The target is a thiamine-binding protein domain-containing protein from Marinilabiliaceae. Its binding site spans several strands, together with neighboring loops and helical segments.

Target sequence: MDFLNKNKVNVAVQVLPVSKSKESYDLVDRAIEAIEKSGVKYVVTPFETVMEGQYDDLMKVVKEVQDVCYDSGAEKLMCYVKIQSVAHVDVTIDDKIAKYSE

Starting sequence of the 91-residue minibinder: SHNYTFDFNDEGKVEEEIQLAEQALEDFNRMVQNGELEDSESLNLTFDIFGHKRPVTIKKSYFENMSEEGLEALKQEARQFVLFIIAFLKQ

Folding the sequences together gives this model.
Amino acid sequence: MDFLNKNKVNVAVQVLPVSKSKESYDLVDRAIEAIEKSGVKYVVTPFETVMEGQYDDLMKVVKEVQDVCYDSGAEKLMCYVKIQSVAHVDVTIDDKIAKYSE
Amino acid sequence: SHNYTFDFNDEGKVEEEIQLAEQALEDFNRMVQNGELEDSESLNLTFDIFGHKRPVTIKKSYFENMSEEGLEALKQEARQFVLFIIAFLKQ
């Protein structure tokens, strides 16, 4: 049973690229641009970017983010990924925002 | 704007510097909740980890309507951000 693709999940991604020639901030911007171009629903938080959608689609974006960092000059990359899923229920960004809003 | 730099080059002081970053988040949130800041103001954090400087800018609007749980989550994310980078760079 493919629970991870039946309902929307949240995937939060945080990249730390290292480059001799580029500031890490510039490479992080390229990664965020890749998420934007992917068309998935996302929100940039201060420390990570949270994406919403089907698991397989989001994990392709996680790979694209890393590819863009290397294509842009990264020599080393750490990619931290947090995944939230619930059987039979969509996990949405809006529910998270509502939880932390008063 | 409010600008902070946190230095993680001394492993013996990592926890202390993380707590200072958490305090900066708390202090800025308190100023937002108390109406002490103009809409254009932001919190600018620079994390200096073994010479790798990672700037993080958080706008005043991010803190508006923030709950106590939201602030604690933000502090935890800042802690995880630093510890993740330290672990990566030491490998």

The binder's second helix lies across the target's strands and reaches target Y100, while its third strand meets target Y25 and the target loop bearing P46 and F47. All structures described here are models, and the outcomes are predicted from them rather than measured. Each variant is made from, and compared with, the running best.

## Variant 1: F84->N

Binder F84, in the second helix, rests against target M78 and Y80. With F84->N, predicted affinity increases greatly, and this variant becomes the running best. The asparagine stays against Y80 and forms a hydrogen bond to target Q14, although binder E77 loses its salt bridge with target K82. This partly polar patch may suit a small amide better than a bulky aromatic ring.

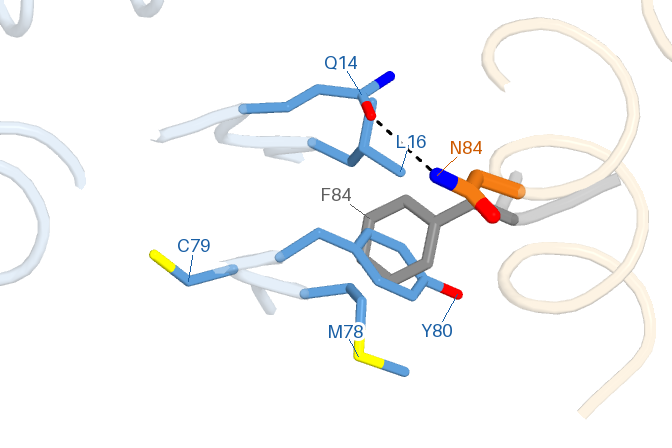
F84->N, with the old side chain in gray, the new one in orange, and target Q14, L16, M78 and Y80 in blue. Here and below, any dashes link polar atoms that lie close in one sampled model; the text goes by what most predictions agree on, which may be fewer bonds.

## Variant 2: L89->R

Further along the helix, binder L89 only grazes target V18. L89->R ranks about the same and is not kept. The arginine lightly brushes target P17, V18 and S24. Elsewhere, binder N84 gains a backbone hydrogen bond with target Y80, and binder R54 no longer rests against S24. Position 89 seems too peripheral to matter much.

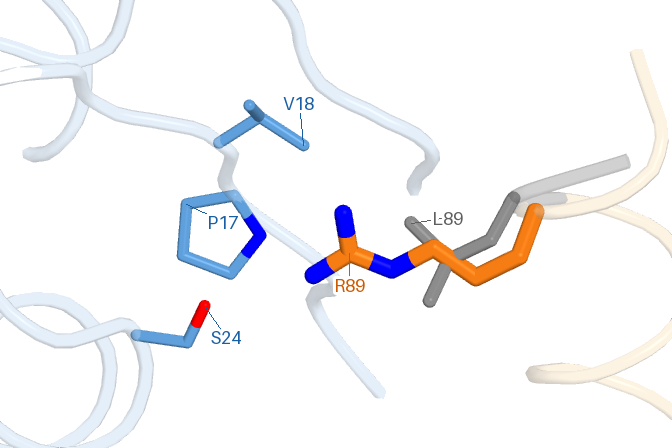
L89->R beside target P17, V18 and S24.

## Variant 3: V56->Y

In the third strand, binder V56 sits against target P46 and F47. The V56->Y variant is predicted to bind worse, so valine stays. Despite its size, tyrosine makes only faint contact with these residues, which suggests that its ring cannot settle into the space a compact, branched side chain fills.

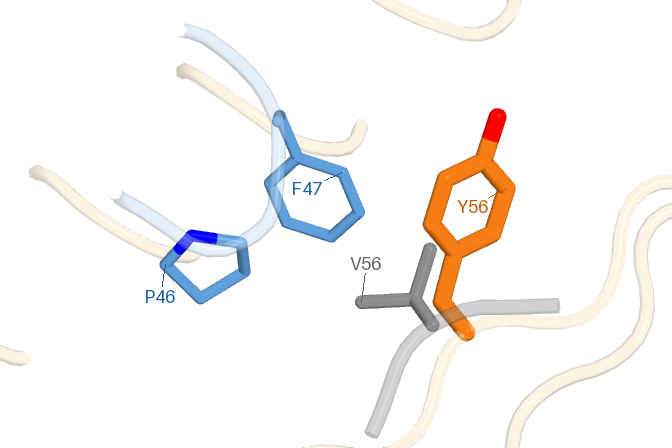
V56->Y beside target P46 and F47.

## Variant 4: A73->H

Binder A73, in the second helix, touches target Y100. A73->H is predicted to stabilize the complex and joins N84 in the running best. Histidine preserves the packing and adds a hydrogen bond to Y100, a plausible source of the gain. Other changes may contribute: binder S67 now contacts target S101, the salt bridge from binder E77 to target K82 returns, and binder N84 gains a backbone hydrogen bond with target Y80.

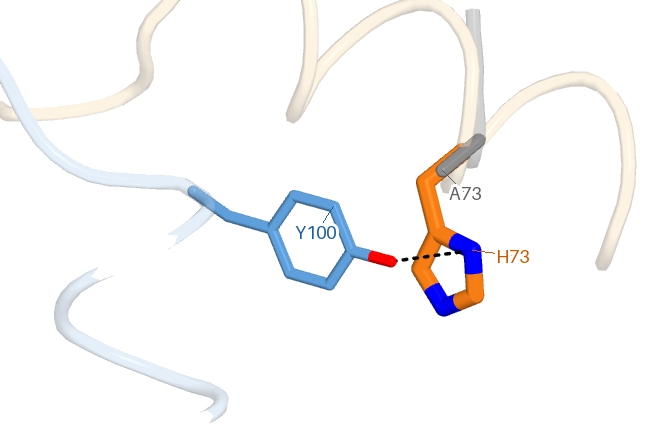
A73->H beside target Y100.

## Variant 5: G70->F

One helical turn earlier, binder G70 has marginal contact with target Y100. G70->F ranks far lower and is discarded. The ring does lie against Y100, but the adjacent binder loop loses its backbone hydrogen bonds from N65 to target E102 and from S67 to Y100, as well as its contact with target S101. Glycine probably leaves the room that lets the backbones approach.

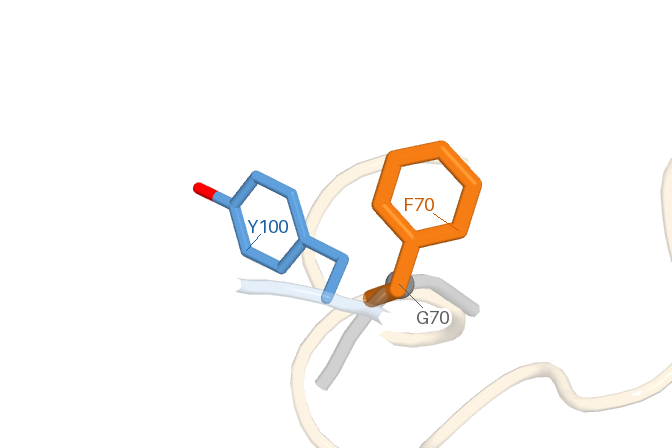
G70->F beside target Y100.

## Variant 6: E41->D

Binder E41 lies in a loop with no persistent target contact. Predicted affinity is essentially unchanged by E41->D, and glutamate stays. Aspartate is equally detached, so shortening this acidic side chain presumably leaves the interface alone.

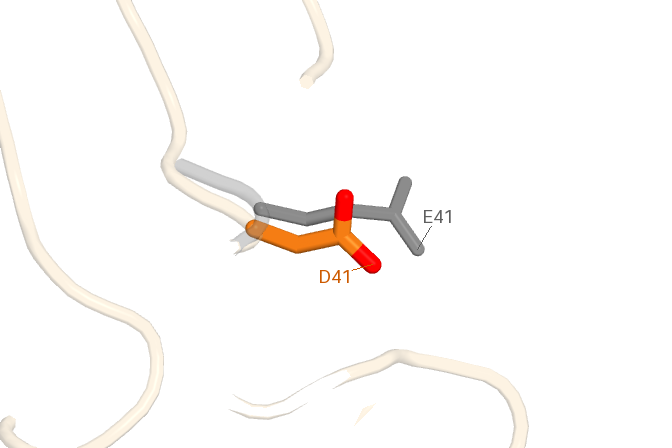
E41->D, with no target residue near enough to be drawn.

## Variant 7: R54->K

Binder R54, in the third strand, leans on target S24 and hydrogen bonds to it. R54->K ranks level with the running best and is not adopted. Lysine gives up the packing but retains the hydrogen bond, suggesting that either long, basic donor can serve here.

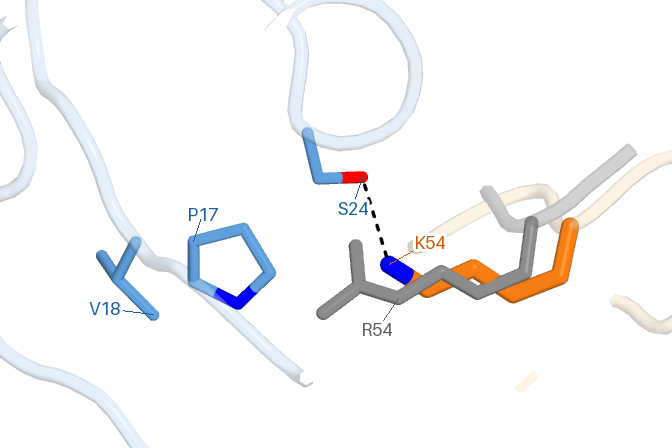
R54->K beside target P17, V18 and S24.

## Variant 8: F88->R

Near the end of the second helix, binder F88 nestles among target L16, V18, K76, L77 and M78. Predicted affinity decreases with F88->R, and phenylalanine is retained. Arginine keeps only the packing against L16 and M78 and brings its positive charge close to K76. Poorer hydrophobic coverage and repulsion likely outweigh the new contacts of binder N84 with target Q14 and binder Q91 with M78.

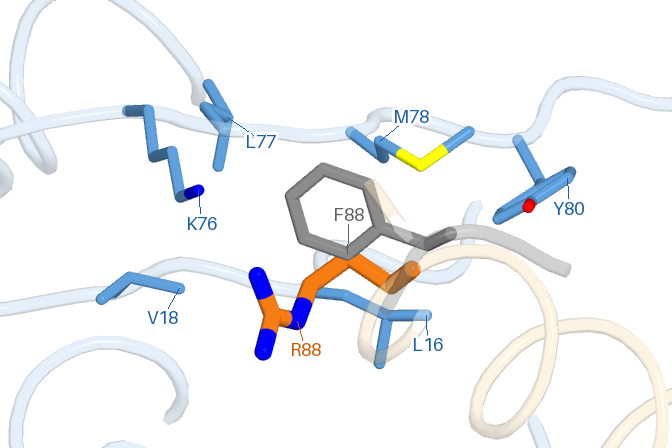
F88->R among target L16, V18, K76, L77, M78 and Y80.

## Variant 9: F50->L

Binder F50 is a loop residue that makes no lasting contact with the target. The F50->L variant is predicted to bind about as well, leaving the running best unchanged. Leucine also stays clear of the target, which probably accounts for the indifference.

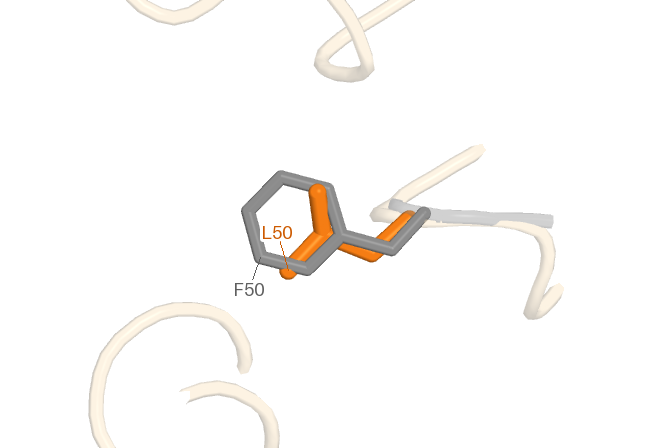
F50->L, with no target residue close enough to show.

## Variant 10: A78->M

Midway along the second helix, binder A78 contacts target F47. A78->M makes no appreciable difference to the ranking and is set aside. Methionine meets the same ring and finds no further partner, so its extra length appears tolerated but unproductive.

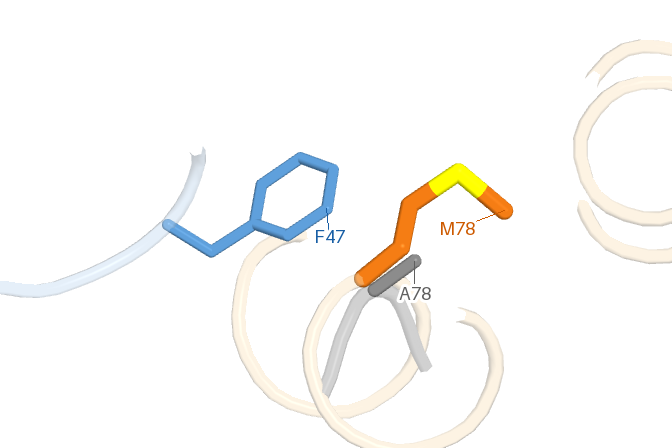
A78->M beside target F47.

## Variant 11: S67->D

Binder S67, in the loop before the second helix, hydrogen bonds to the backbone of target Y100 through both its own backbone and its hydroxyl, and touches target S101 and E102. S67->D is predicted to destabilize the complex, so serine stays. Aspartate scarcely reaches Y100, and hydrogen bonds also vanish from binder N65 to E102, binder H73 to Y100, and binder R54 to target S24. A likely cause is that a carboxylate cannot replace the hydroxyl as a donor, though this does not explain the loss at R54.

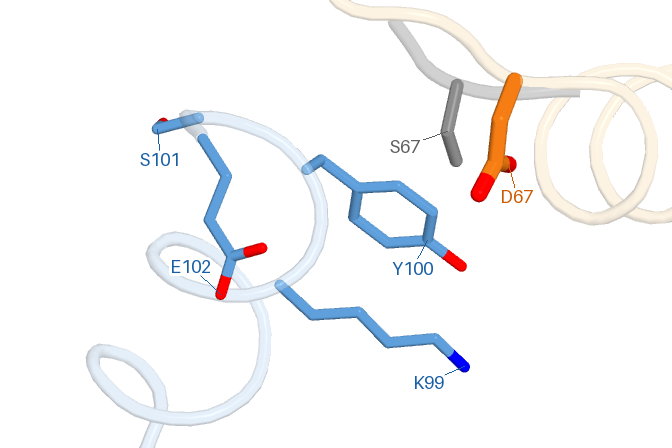
S67->D beside target K99, Y100, S101 and E102.

## Variant 12: S67->P

S67->P replaces the same binder serine, with its hydrogen bonds to target Y100 and contacts with target S101 and E102. The variant ranks lower and is dropped. Proline lies against target K99 and Y100, and binder N65 now touches Y100, but N65 loses its backbone bond to E102 and binder H73 loses its hold on Y100. Proline has neither a backbone NH nor a hydroxyl, so both substitutions point to a need for serine's hydrogen bonding.

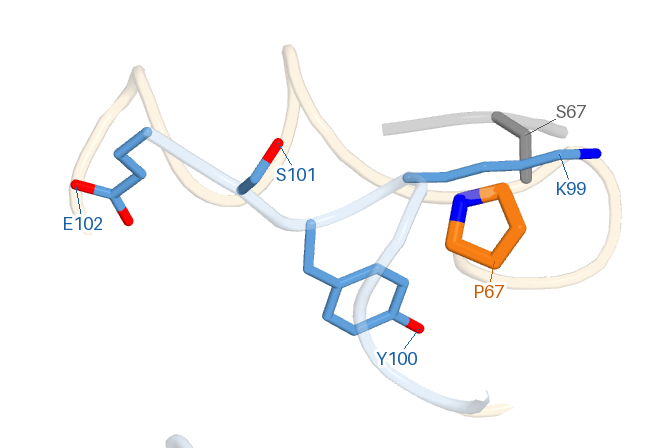
S67->P beside target K99, Y100, S101 and E102.

## Variant 13: N84->K

Binder N84 hydrogen bonds to target Q14 and engages target Y80 through packing and a backbone hydrogen bond. Predicted affinity holds roughly steady with N84->K, and asparagine remains. Lysine keeps only the packing, while binder R54 gains a hydrogen bond to the backbone of target P17, which may compensate. The bond to Q14 thus seems dispensable, and the earlier gain here may owe much to removing phenylalanine.

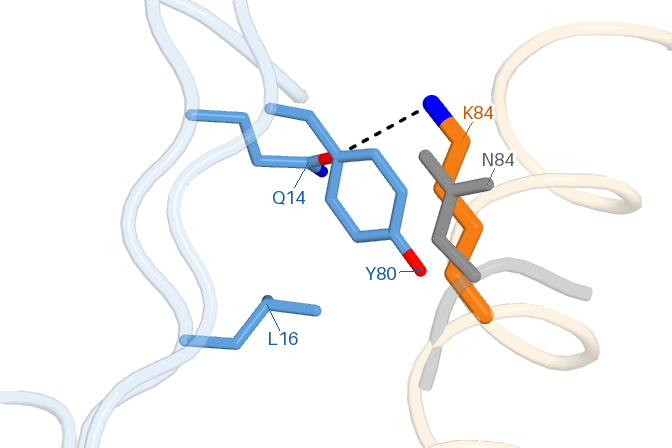
N84->K beside target Q14, L16 and Y80.

## Variant 14: I85->H

Binder I85, in the second helix, rests on target L16. The I85->H variant is predicted to bind better and becomes the running best, retaining H73 and N84. Histidine also rests on L16, and binder R54 gains a hydrogen bond to the backbone of target P17. The flat ring may let the binder seat more favorably, but the contacts at position 85 alone do not explain the improvement.

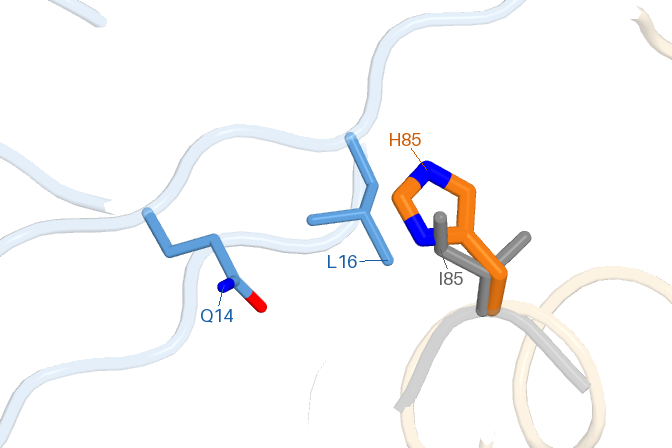
I85->H beside target Q14 and L16.

## Variant 15: N84->Q

Now adjacent to H85, binder N84 still hydrogen bonds with target Q14 and Y80 and lies against the latter. Lengthening it by a methylene, N84->Q, lowers predicted affinity, so asparagine is kept. Glutamine contacts Y80 without the hydrogen bonds, perhaps because its amide is displaced. Lysine loses those bonds without penalty, but that variant gains a bond from binder R54 to target P17, which the running best now already has.

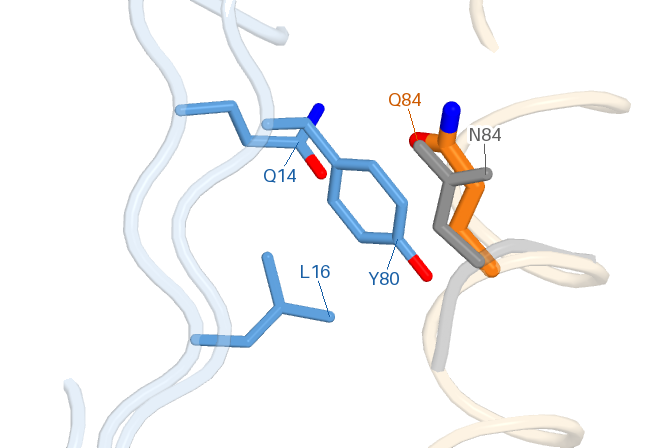
N84->Q beside target Q14, L16 and Y80.

## Variant 16: M66->K

The binder loop residue M66 skims target Y100 and E102. M66->K leaves the ranking much as it was and is not carried forward. Lysine's contacts are just as slight, suggesting that this side chain contributes little even though both its neighbors engage the target.

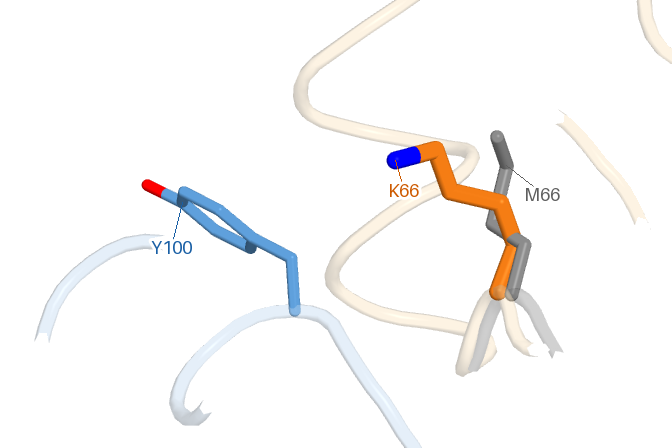
M66->K beside target Y100.

## Variant 17: E68->M

At the start of the second helix, binder E68 is in glancing contact with target E102. E68->M is predicted neither to stabilize nor to destabilize the complex appreciably, and glutamate stays. Methionine has no consistent target contact. The acidic side chains probably interact too weakly for removing one to help.

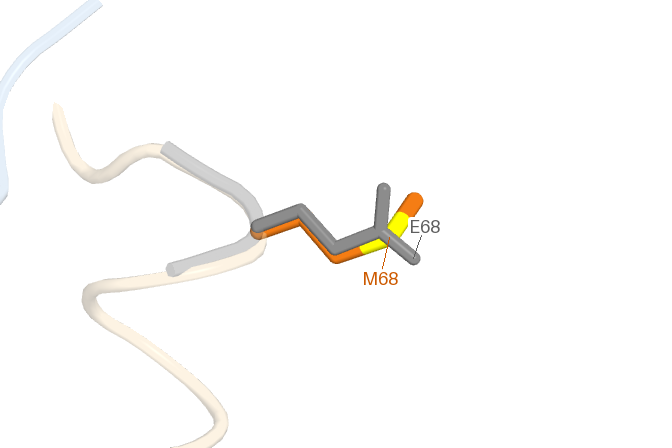
E68->M, with no target residue within drawing range.

## Variant 18: A78->M

A78->M is now made in the design carrying H85, where binder A78 still touches target F47. It again ranks about the same and is not retained. Methionine contacts that ring while binder E77 ceases to, so one contact may simply replace another.

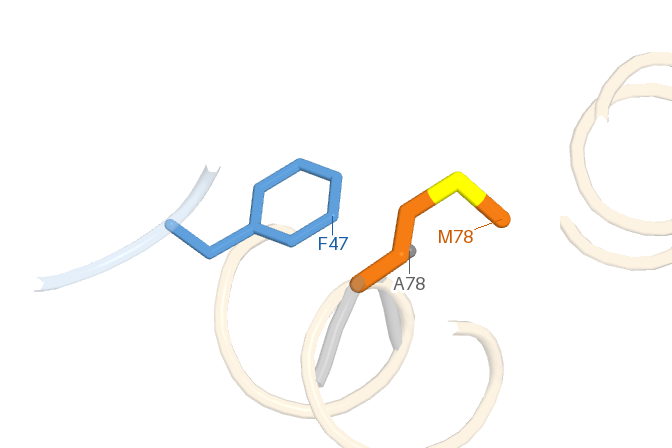
A78->M next to target F47.

## The overall best design

The best design combines F84->N, A73->H and I85->H. It ranks far higher than the start, and its interface is predicted with confidence.

Final sequence: SHNYTFDFNDEGKVEEEIQLAEQALEDFNRMVQNGELEDSESLNLTFDIFGHKRPVTIKKSYFENMSEEGLEHLKQEARQFVLNHIAFLKQ

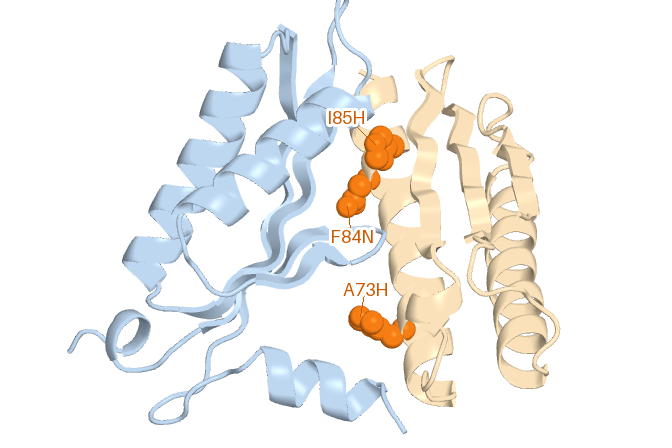
The whole final complex, with the target in pale blue, the binder in pale orange, and side chains that differ from the start as orange spheres.

## What the target asks of a binder

Along the target's strands, the predictions favor a mixture of hydrophobic and polar side chains. Binder F88 covers the patch around target L16, V18 and M78, where arginine, close to target K76, fares worse. Histidine is preferred to isoleucine at binder position 85. At position 84, asparagine ranks above phenylalanine and glutamine, with lysine comparable in the background tested.

At target P46 and F47, the models favor compact valine over tyrosine at binder position 56. Binder F47, I58, Y62, L74 and F81 complete this largely hydrophobic contact, although they are not varied, and enlarging A78 to methionine adds nothing. Binder position 54 accepts arginine or lysine as a donor to target S24.

Around target Y100 to E102, the predictions favor close backbone approach and hydrogen bonding, supplied by serine at binder position 67, glycine at 70 and histidine at 73. A bulky ring at 70 is especially to be avoided, and aspartate or proline at 67 also lowers predicted affinity. The substitutions tried at binder positions 41, 50, 66, 68 and 89, which have little or no target contact, offer no predicted advantage.